# Tuning a minibinder against a bacterial UBP-type domain

The surface this binder covers is mostly loops, edged with charged side chains and backed by strands bearing aromatic rings. It belongs to a bacterial UBP-type domain-containing protein, which our 78-residue minibinder meets with its N-terminal loop, central loop and second helix.

Target sequence: MTTWVPRTDGGRPEGRYCAHGEQPDPPPATAGGCRECAAAGKRWVRLLLCLTCGHLGCCDSSPGAHATAHYEKTGHPVARSAEPGEDWAWCYADEVYLRQR

Starting binder: QINRDAFDLSEAEFRRLERVIRRHFGDLPYDARLRPDAPPKARRFHRRFKEIVDHAEAGDRAGARRAFERLVREFERQ

In silico complex, binder last:
């Protein structure tokens, strides 16, 4: 279990709330990249890891936006950056950036 | 770390892009995700950034380069 808390950076004032901050430790990534991008012949900008099931999907600035599509299909609320040295996450349900506590 | 392959930029251009991101936003993921209430500067950056990616995905190298030049013109000197 990892506790994630709202970040105040990115212009959002303190006091943001997230109901999904208690997350399991993520399972191993299910692939070495975004499988949806590979199947579609698309490239990605950054990858996100779903903390519920280990889906590895491309970010919204990527042509495929597959991490958002995964949220829309599954309802899994939180994905973290899968990029080395990045410790932020996004909660789709509460629309807030998170950091590890 | 953003994936250079998504941009069709030279290594030098890509390193300039990375420096612009780091100078203005640090580790904030405005290039990856723009929350609905993001400030105007972050929205302008995200738009310029996405233009590079979209032109590159369409195979429009000249368009991607022009979009990159617009982004650096707006953000590099601040």
């Amino acid at each position: 279990m990892t506790t994630w808390v709202p970040r105040t950076d990115g212009g959002r004032p303190e006091g943001r709330y997230c109901a999904h901050g208690e997350q399991p430790d993520p399972p191993p990534a299910t692939a070495g990249g975004c499988r949806e991008c590979a199947a579609a012949g698309k490239r990605w900008v950054r990858l996100l890891l779903c903390l519920t099931c280990g889906h590895l999907g491309c970010c919204d600035s990527s042509p495929g936006a597959h991490a958002t599509a995964h949220y829309e299909k599954t309802g899994h609320p939180v994905a973290r950056s899968a990029e080395p040295g990045e410790d932020w996450a996004w909660c789709y349900a509460d629309e807030v950036y998170l950091r590890q506590r | 770390q953003i994936n250079r392959d998504a941009f069709d930029l030279s290594e030098a251009e890509f390193r300039r892009l990375e420096r612009v991101i780091r100078r203005h936003f640090g580790d904030l993921p405005y290039d990856a995700r723009l929350r609905p209430d993001a400030p105007p500067k972050a929205r302008r950056f995200h738009r310029r950034f996405k233009e590079i990616v979209d032109h590159a995905e369409a195979g429009d190298r000249a368009g991607a380069r022009r979009a990159f030049e617009r982004l650096v013109r707006e953000f590099e000197r601040q």

All structures and binding changes here are computational predictions, not laboratory observations. Each variant adds a mutation to the working design, the best binder so far, and is compared with it.

## R33W

Can tryptophan replace arginine in the central loop? R33W is predicted to be tolerated, leaving the working design as it is. The arginine forms a salt bridge with target D60, hydrogen-bonds to T68 and lies against W90, Y92 and Y97. Tryptophan finds no lasting partner, which suggests that those contacts bring little net benefit.

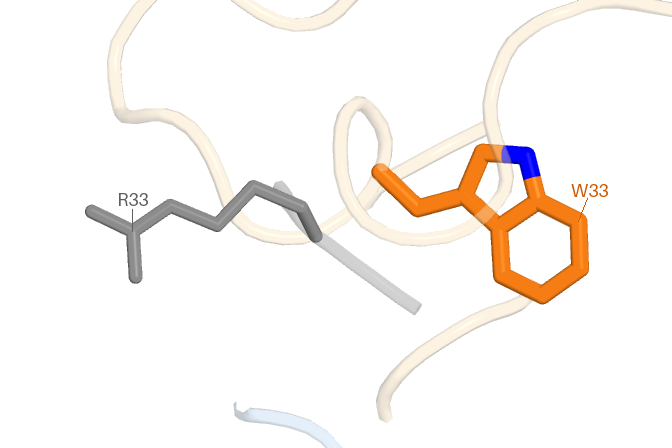
R33W, with the old binder overlaid on the new pose, shows the old side chain in gray and the new in orange, with no target residue (blue in close-ups) near enough to draw. These views use one predicted model apiece and draw its polar contacts as dashes; some don't hold up in repeat predictions, and the text doesn't count them.

## E57R

What does reversing a charge on the second helix do? Computed binding goes down with E57R. Glutamate touches target K42 and P63, whereas arginine keeps only P63, plausibly because a positive side chain is a poor neighbor for lysine.

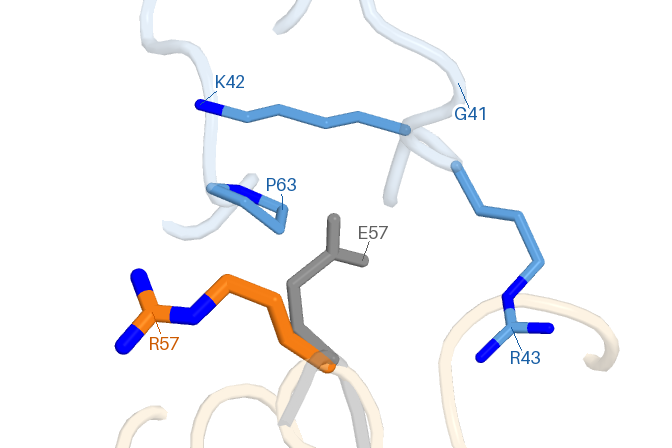
E57R beside target K42, R43 and P63.

## F7W

How does a larger ring fare in the N-terminal loop? F7W underperforms in silico. Either ring rests on target V45, but binder A6 loses its own contact there, perhaps crowded out by the tryptophan.

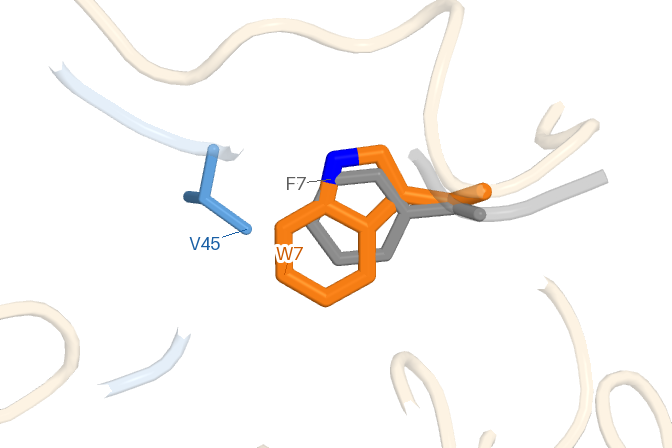
F7W next to target V45.

## E57I

Does a hydrophobic side chain suit binder position 57? E57I is inferior by the score. Isoleucine keeps target P63 but loses K42, and binder V53 slips off P63. New polar contacts from the central loop to target R7 and D9 apparently fail to compensate.

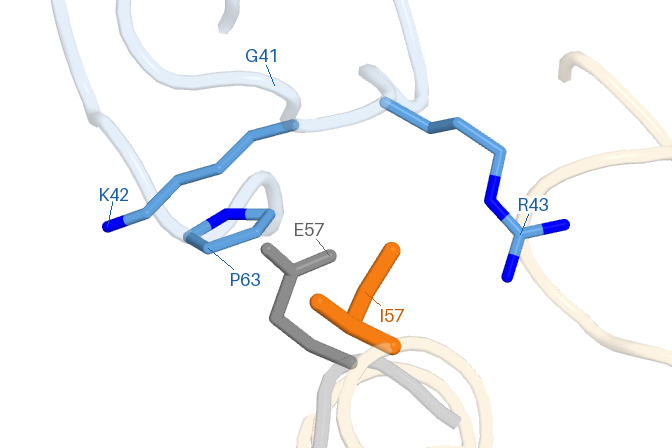
E57I with target K42, R43 and P63.

## A32S

What about adding a hydroxyl to the central loop? A32S leaves computed binding about level and is not kept. Serine preserves alanine's fit against target C59 and W88 and its backbone hydrogen bond to D60. It adds hydrogen bonds to R46 and S61, which may only repay the cost of shedding water.

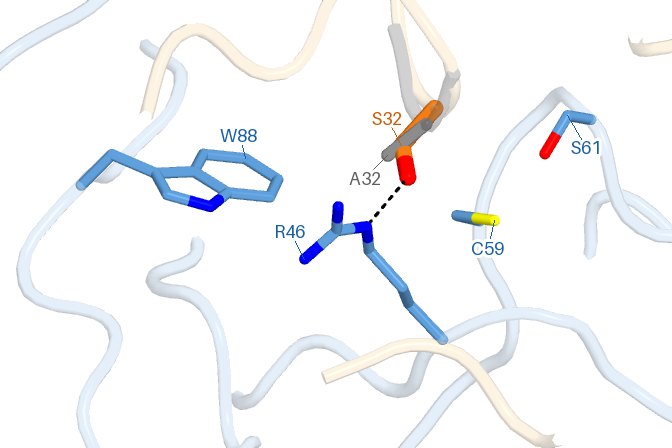
A32S among target R46, C59, S61 and W88.

## R35P

How does the central loop respond to another proline? R35P is predicted to be advantageous and joins the working design. Proline retains arginine's contacts with target W90 and Y97 and also reaches R12, while binder D27 gains a salt bridge to target R7. Its ring restricts the backbone, which may steady the loop.

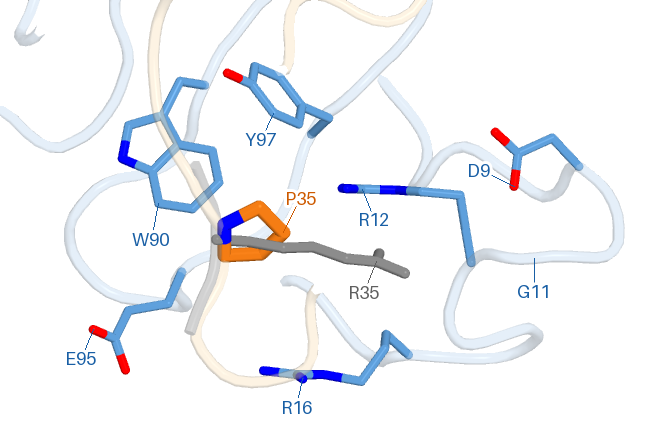
R35P near target R12, W90 and Y97.

## A32F

Is phenylalanine a match for binder position 32? The modelled interface deteriorates with A32F. The ring extends to target L48, W90 and Y97, but alanine's backbone hydrogen bond to D60 disappears. The added bulk probably keeps the loop from seating closely.

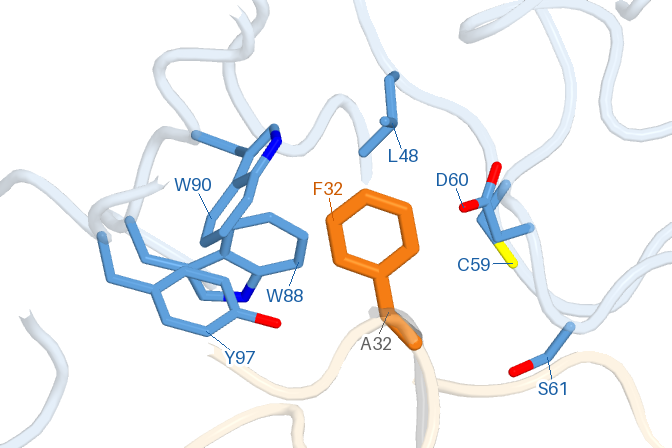
A32F among target L48, D60, W88, W90 and Y97.

## P29D

Can aspartate stand in for a proline earlier in that loop? P29D is neutral by the score and is not carried forward. Aspartate no longer leans on target Y97, but the backbone hydrogen bond to it and the contact with W88 survive, which may be enough.

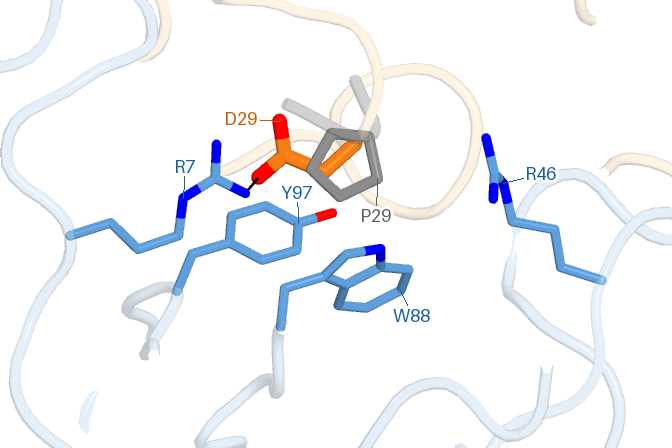
P29D beside target W88 and Y97.

## A32Y

What happens with tyrosine at binder position 32? A32Y is predicted to be severely damaging. Tyrosine reaches the same residues as phenylalanine and hydrogen-bonds to target Y92 and, through its backbone, S61. Yet the backbone bond to D60 is again missing, consistent with a site suited to small residues.

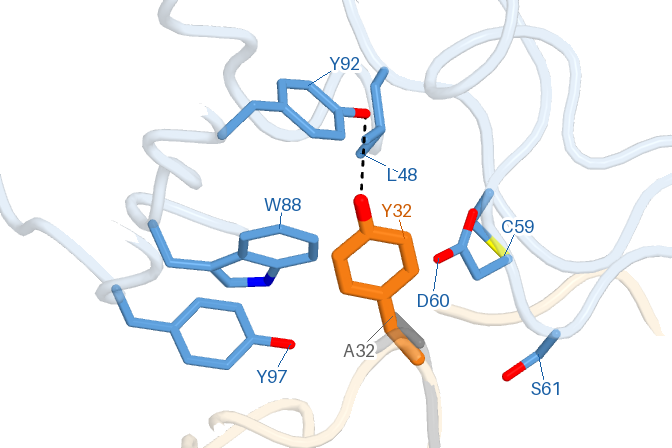
A32Y among target D60, S61, W88 and Y92.

## A6D

How does the N-terminal loop take an extra acid? Computed binding drops sharply with A6D. Alanine sits against target V45, while aspartate has no stable contact, and binder N3 loses its hydrogen bonds to the backbone of target W44 and V45. A charge beside the nonpolar valine likely dislodges this stretch.

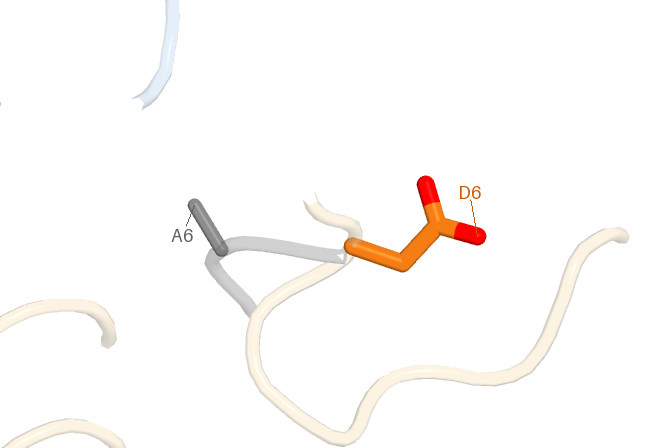
A6D, with the old binder overlaid on the new pose and no target residue near enough to draw.

## E57L

Could leucine serve at binder position 57? E57L underperforms by a wide margin in silico. As with isoleucine, contact with target K42 goes and binder V53 leaves target P63. Binder D8 also loses its salt bridge to target R43, possibly explaining the steeper fall.

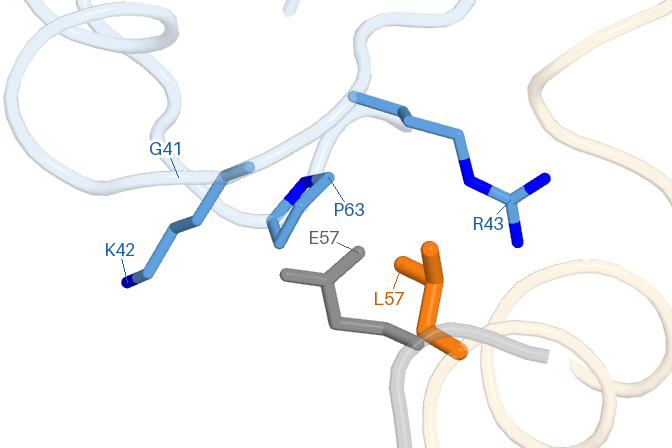
E57L beside target K42, R43 and P63.

## H46Q

Does exchanging histidine for glutamine on the second helix matter? H46Q makes little predicted difference, so histidine stays. Both side chains only graze target S61, leaving seemingly little to gain or lose.

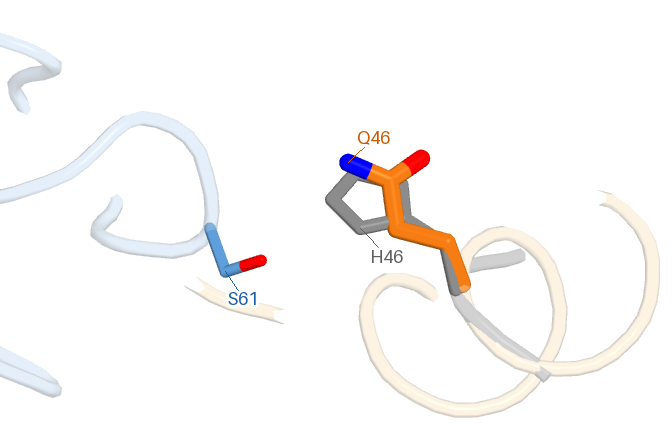
H46Q near target S61.

## F7L

What if binder position 7 gives up its ring? F7L outperforms the working design in silico and is adopted. Leucine lacks phenylalanine's steady contact with target V45, and binder A32 loses target W88, while binder E57 gains a salt bridge to target K42. The smaller residue may let the binder settle differently, but its own contacts do not explain the gain.

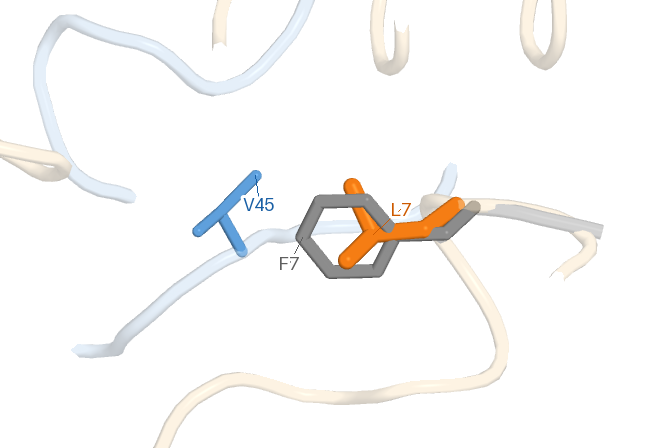
F7L next to target V45.

## K50E

Can a lysine on the second helix become glutamate? K50E is predicted to be damaging. Lysine lies against target S61, whereas glutamate only brushes S61 and D60. Repulsion from that aspartate may contribute.

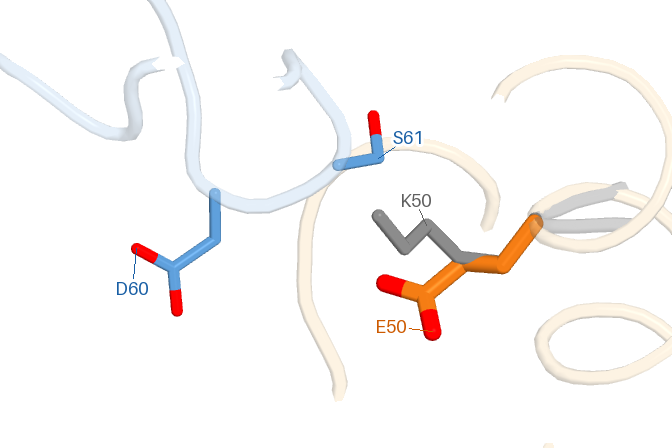
K50E near target D60 and S61.

## P35H

How does histidine compare with the adopted proline? P35H is far inferior by the score. Histidine keeps target W90 and Y97 and touches R12, but binder L28 leaves target D9, and binder P29 loses its backbone hydrogen bond to target Y97. Proline's value thus seems to lie in shaping the loop.

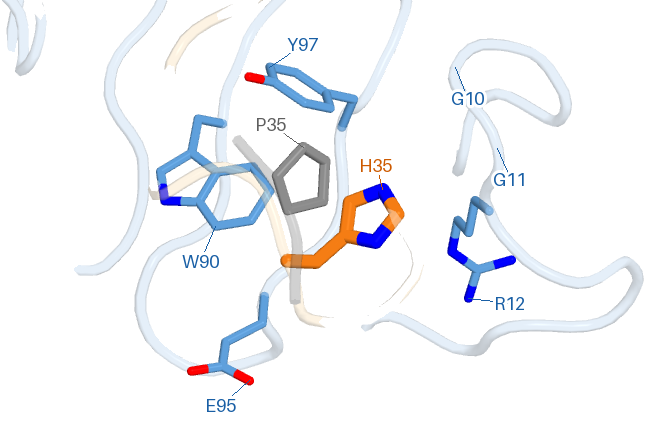
P35H among target R12, W90 and Y97.

## R33Q

What does glutamine do at binder position 33? The modelled interface improves, and R33Q enters the working design. Arginine's salt bridge to target D60 gives way to hydrogen bonds with that residue's side chain and backbone. Target T68 and Y92 drop out of reach, but binder Q33 and A32 both gain contact with target W88. The shorter, neutral amide may fit more comfortably here.

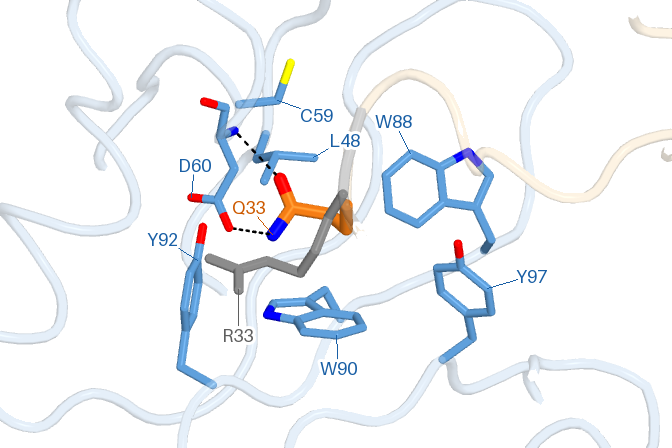
R33Q among target D60, W88, W90 and Y97.

## N3Y

Can tyrosine take over from asparagine near the binder's N terminus? With N3Y, computed binding goes down. Tyrosine touches target V45 and R46 but gives up asparagine's hydrogen bonds to the backbone of W44 and V45, which probably pin this loop in place.

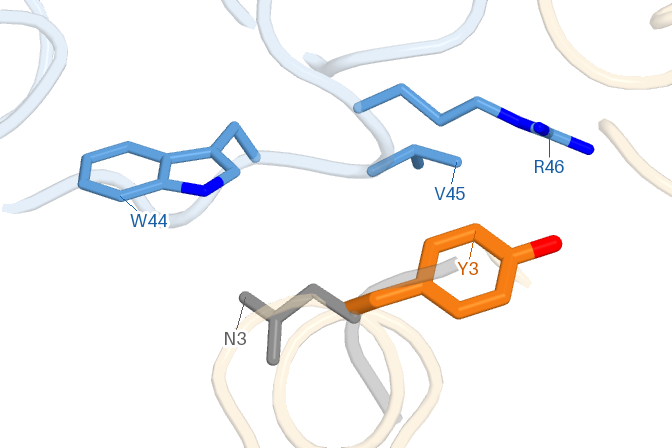
N3Y beside target W44, V45 and R46.

## The resulting design

The best design carries F7L, R33Q and R35P. Its computed binding is far above that of the start, and its interface is predicted with confidence.

Final binder: QINRDALDLSEAEFRRLERVIRRHFGDLPYDAQLPPDAPPKARRFHRRFKEIVDHAEAGDRAGARRAFERLVREFERQ

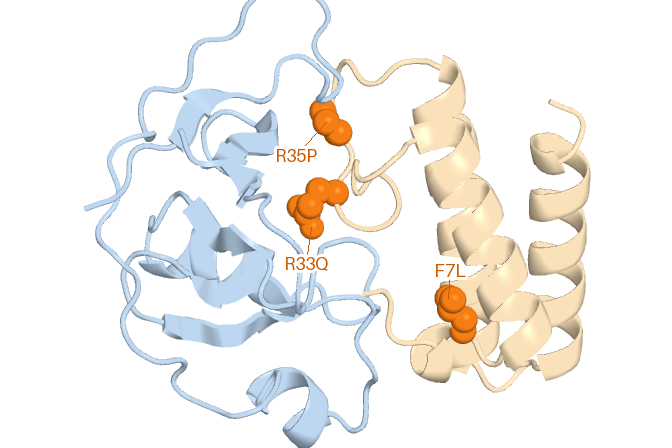
The final complex, with the target in pale blue, the binder in pale orange and the mutated side chains as orange spheres.

## What this target wants from a binder

The predictions favor a central loop seated closely against target D60, W88, W90 and Y97. That means alanine or serine at binder position 32, preserving the backbone hydrogen bond to target D60, followed by glutamine at 33 and proline at 35. Binder positions 29 and 46 tolerate the substitutions tried.

Around target V45, the models prefer a binder with a hydrogen-bonding asparagine at 3, a small nonpolar residue at 6 and leucine over an aromatic ring at 7. On the second helix, they favor lysine at 50 against target S61 and glutamate at 57 beside target K42. Binder F49 and V53 also cover target V45, and binder D8 and D31 pair with target R43 and R46, though no variant tests these positions.

The predictions argue against aromatic bulk at binder position 32, tyrosine at 3, histidine at 35, acids at 6 or 50, and hydrophobic or positive residues at 57. On this modelled surface, keeping the loops' existing backbone hydrogen bonds appears to matter more than adding side-chain contacts.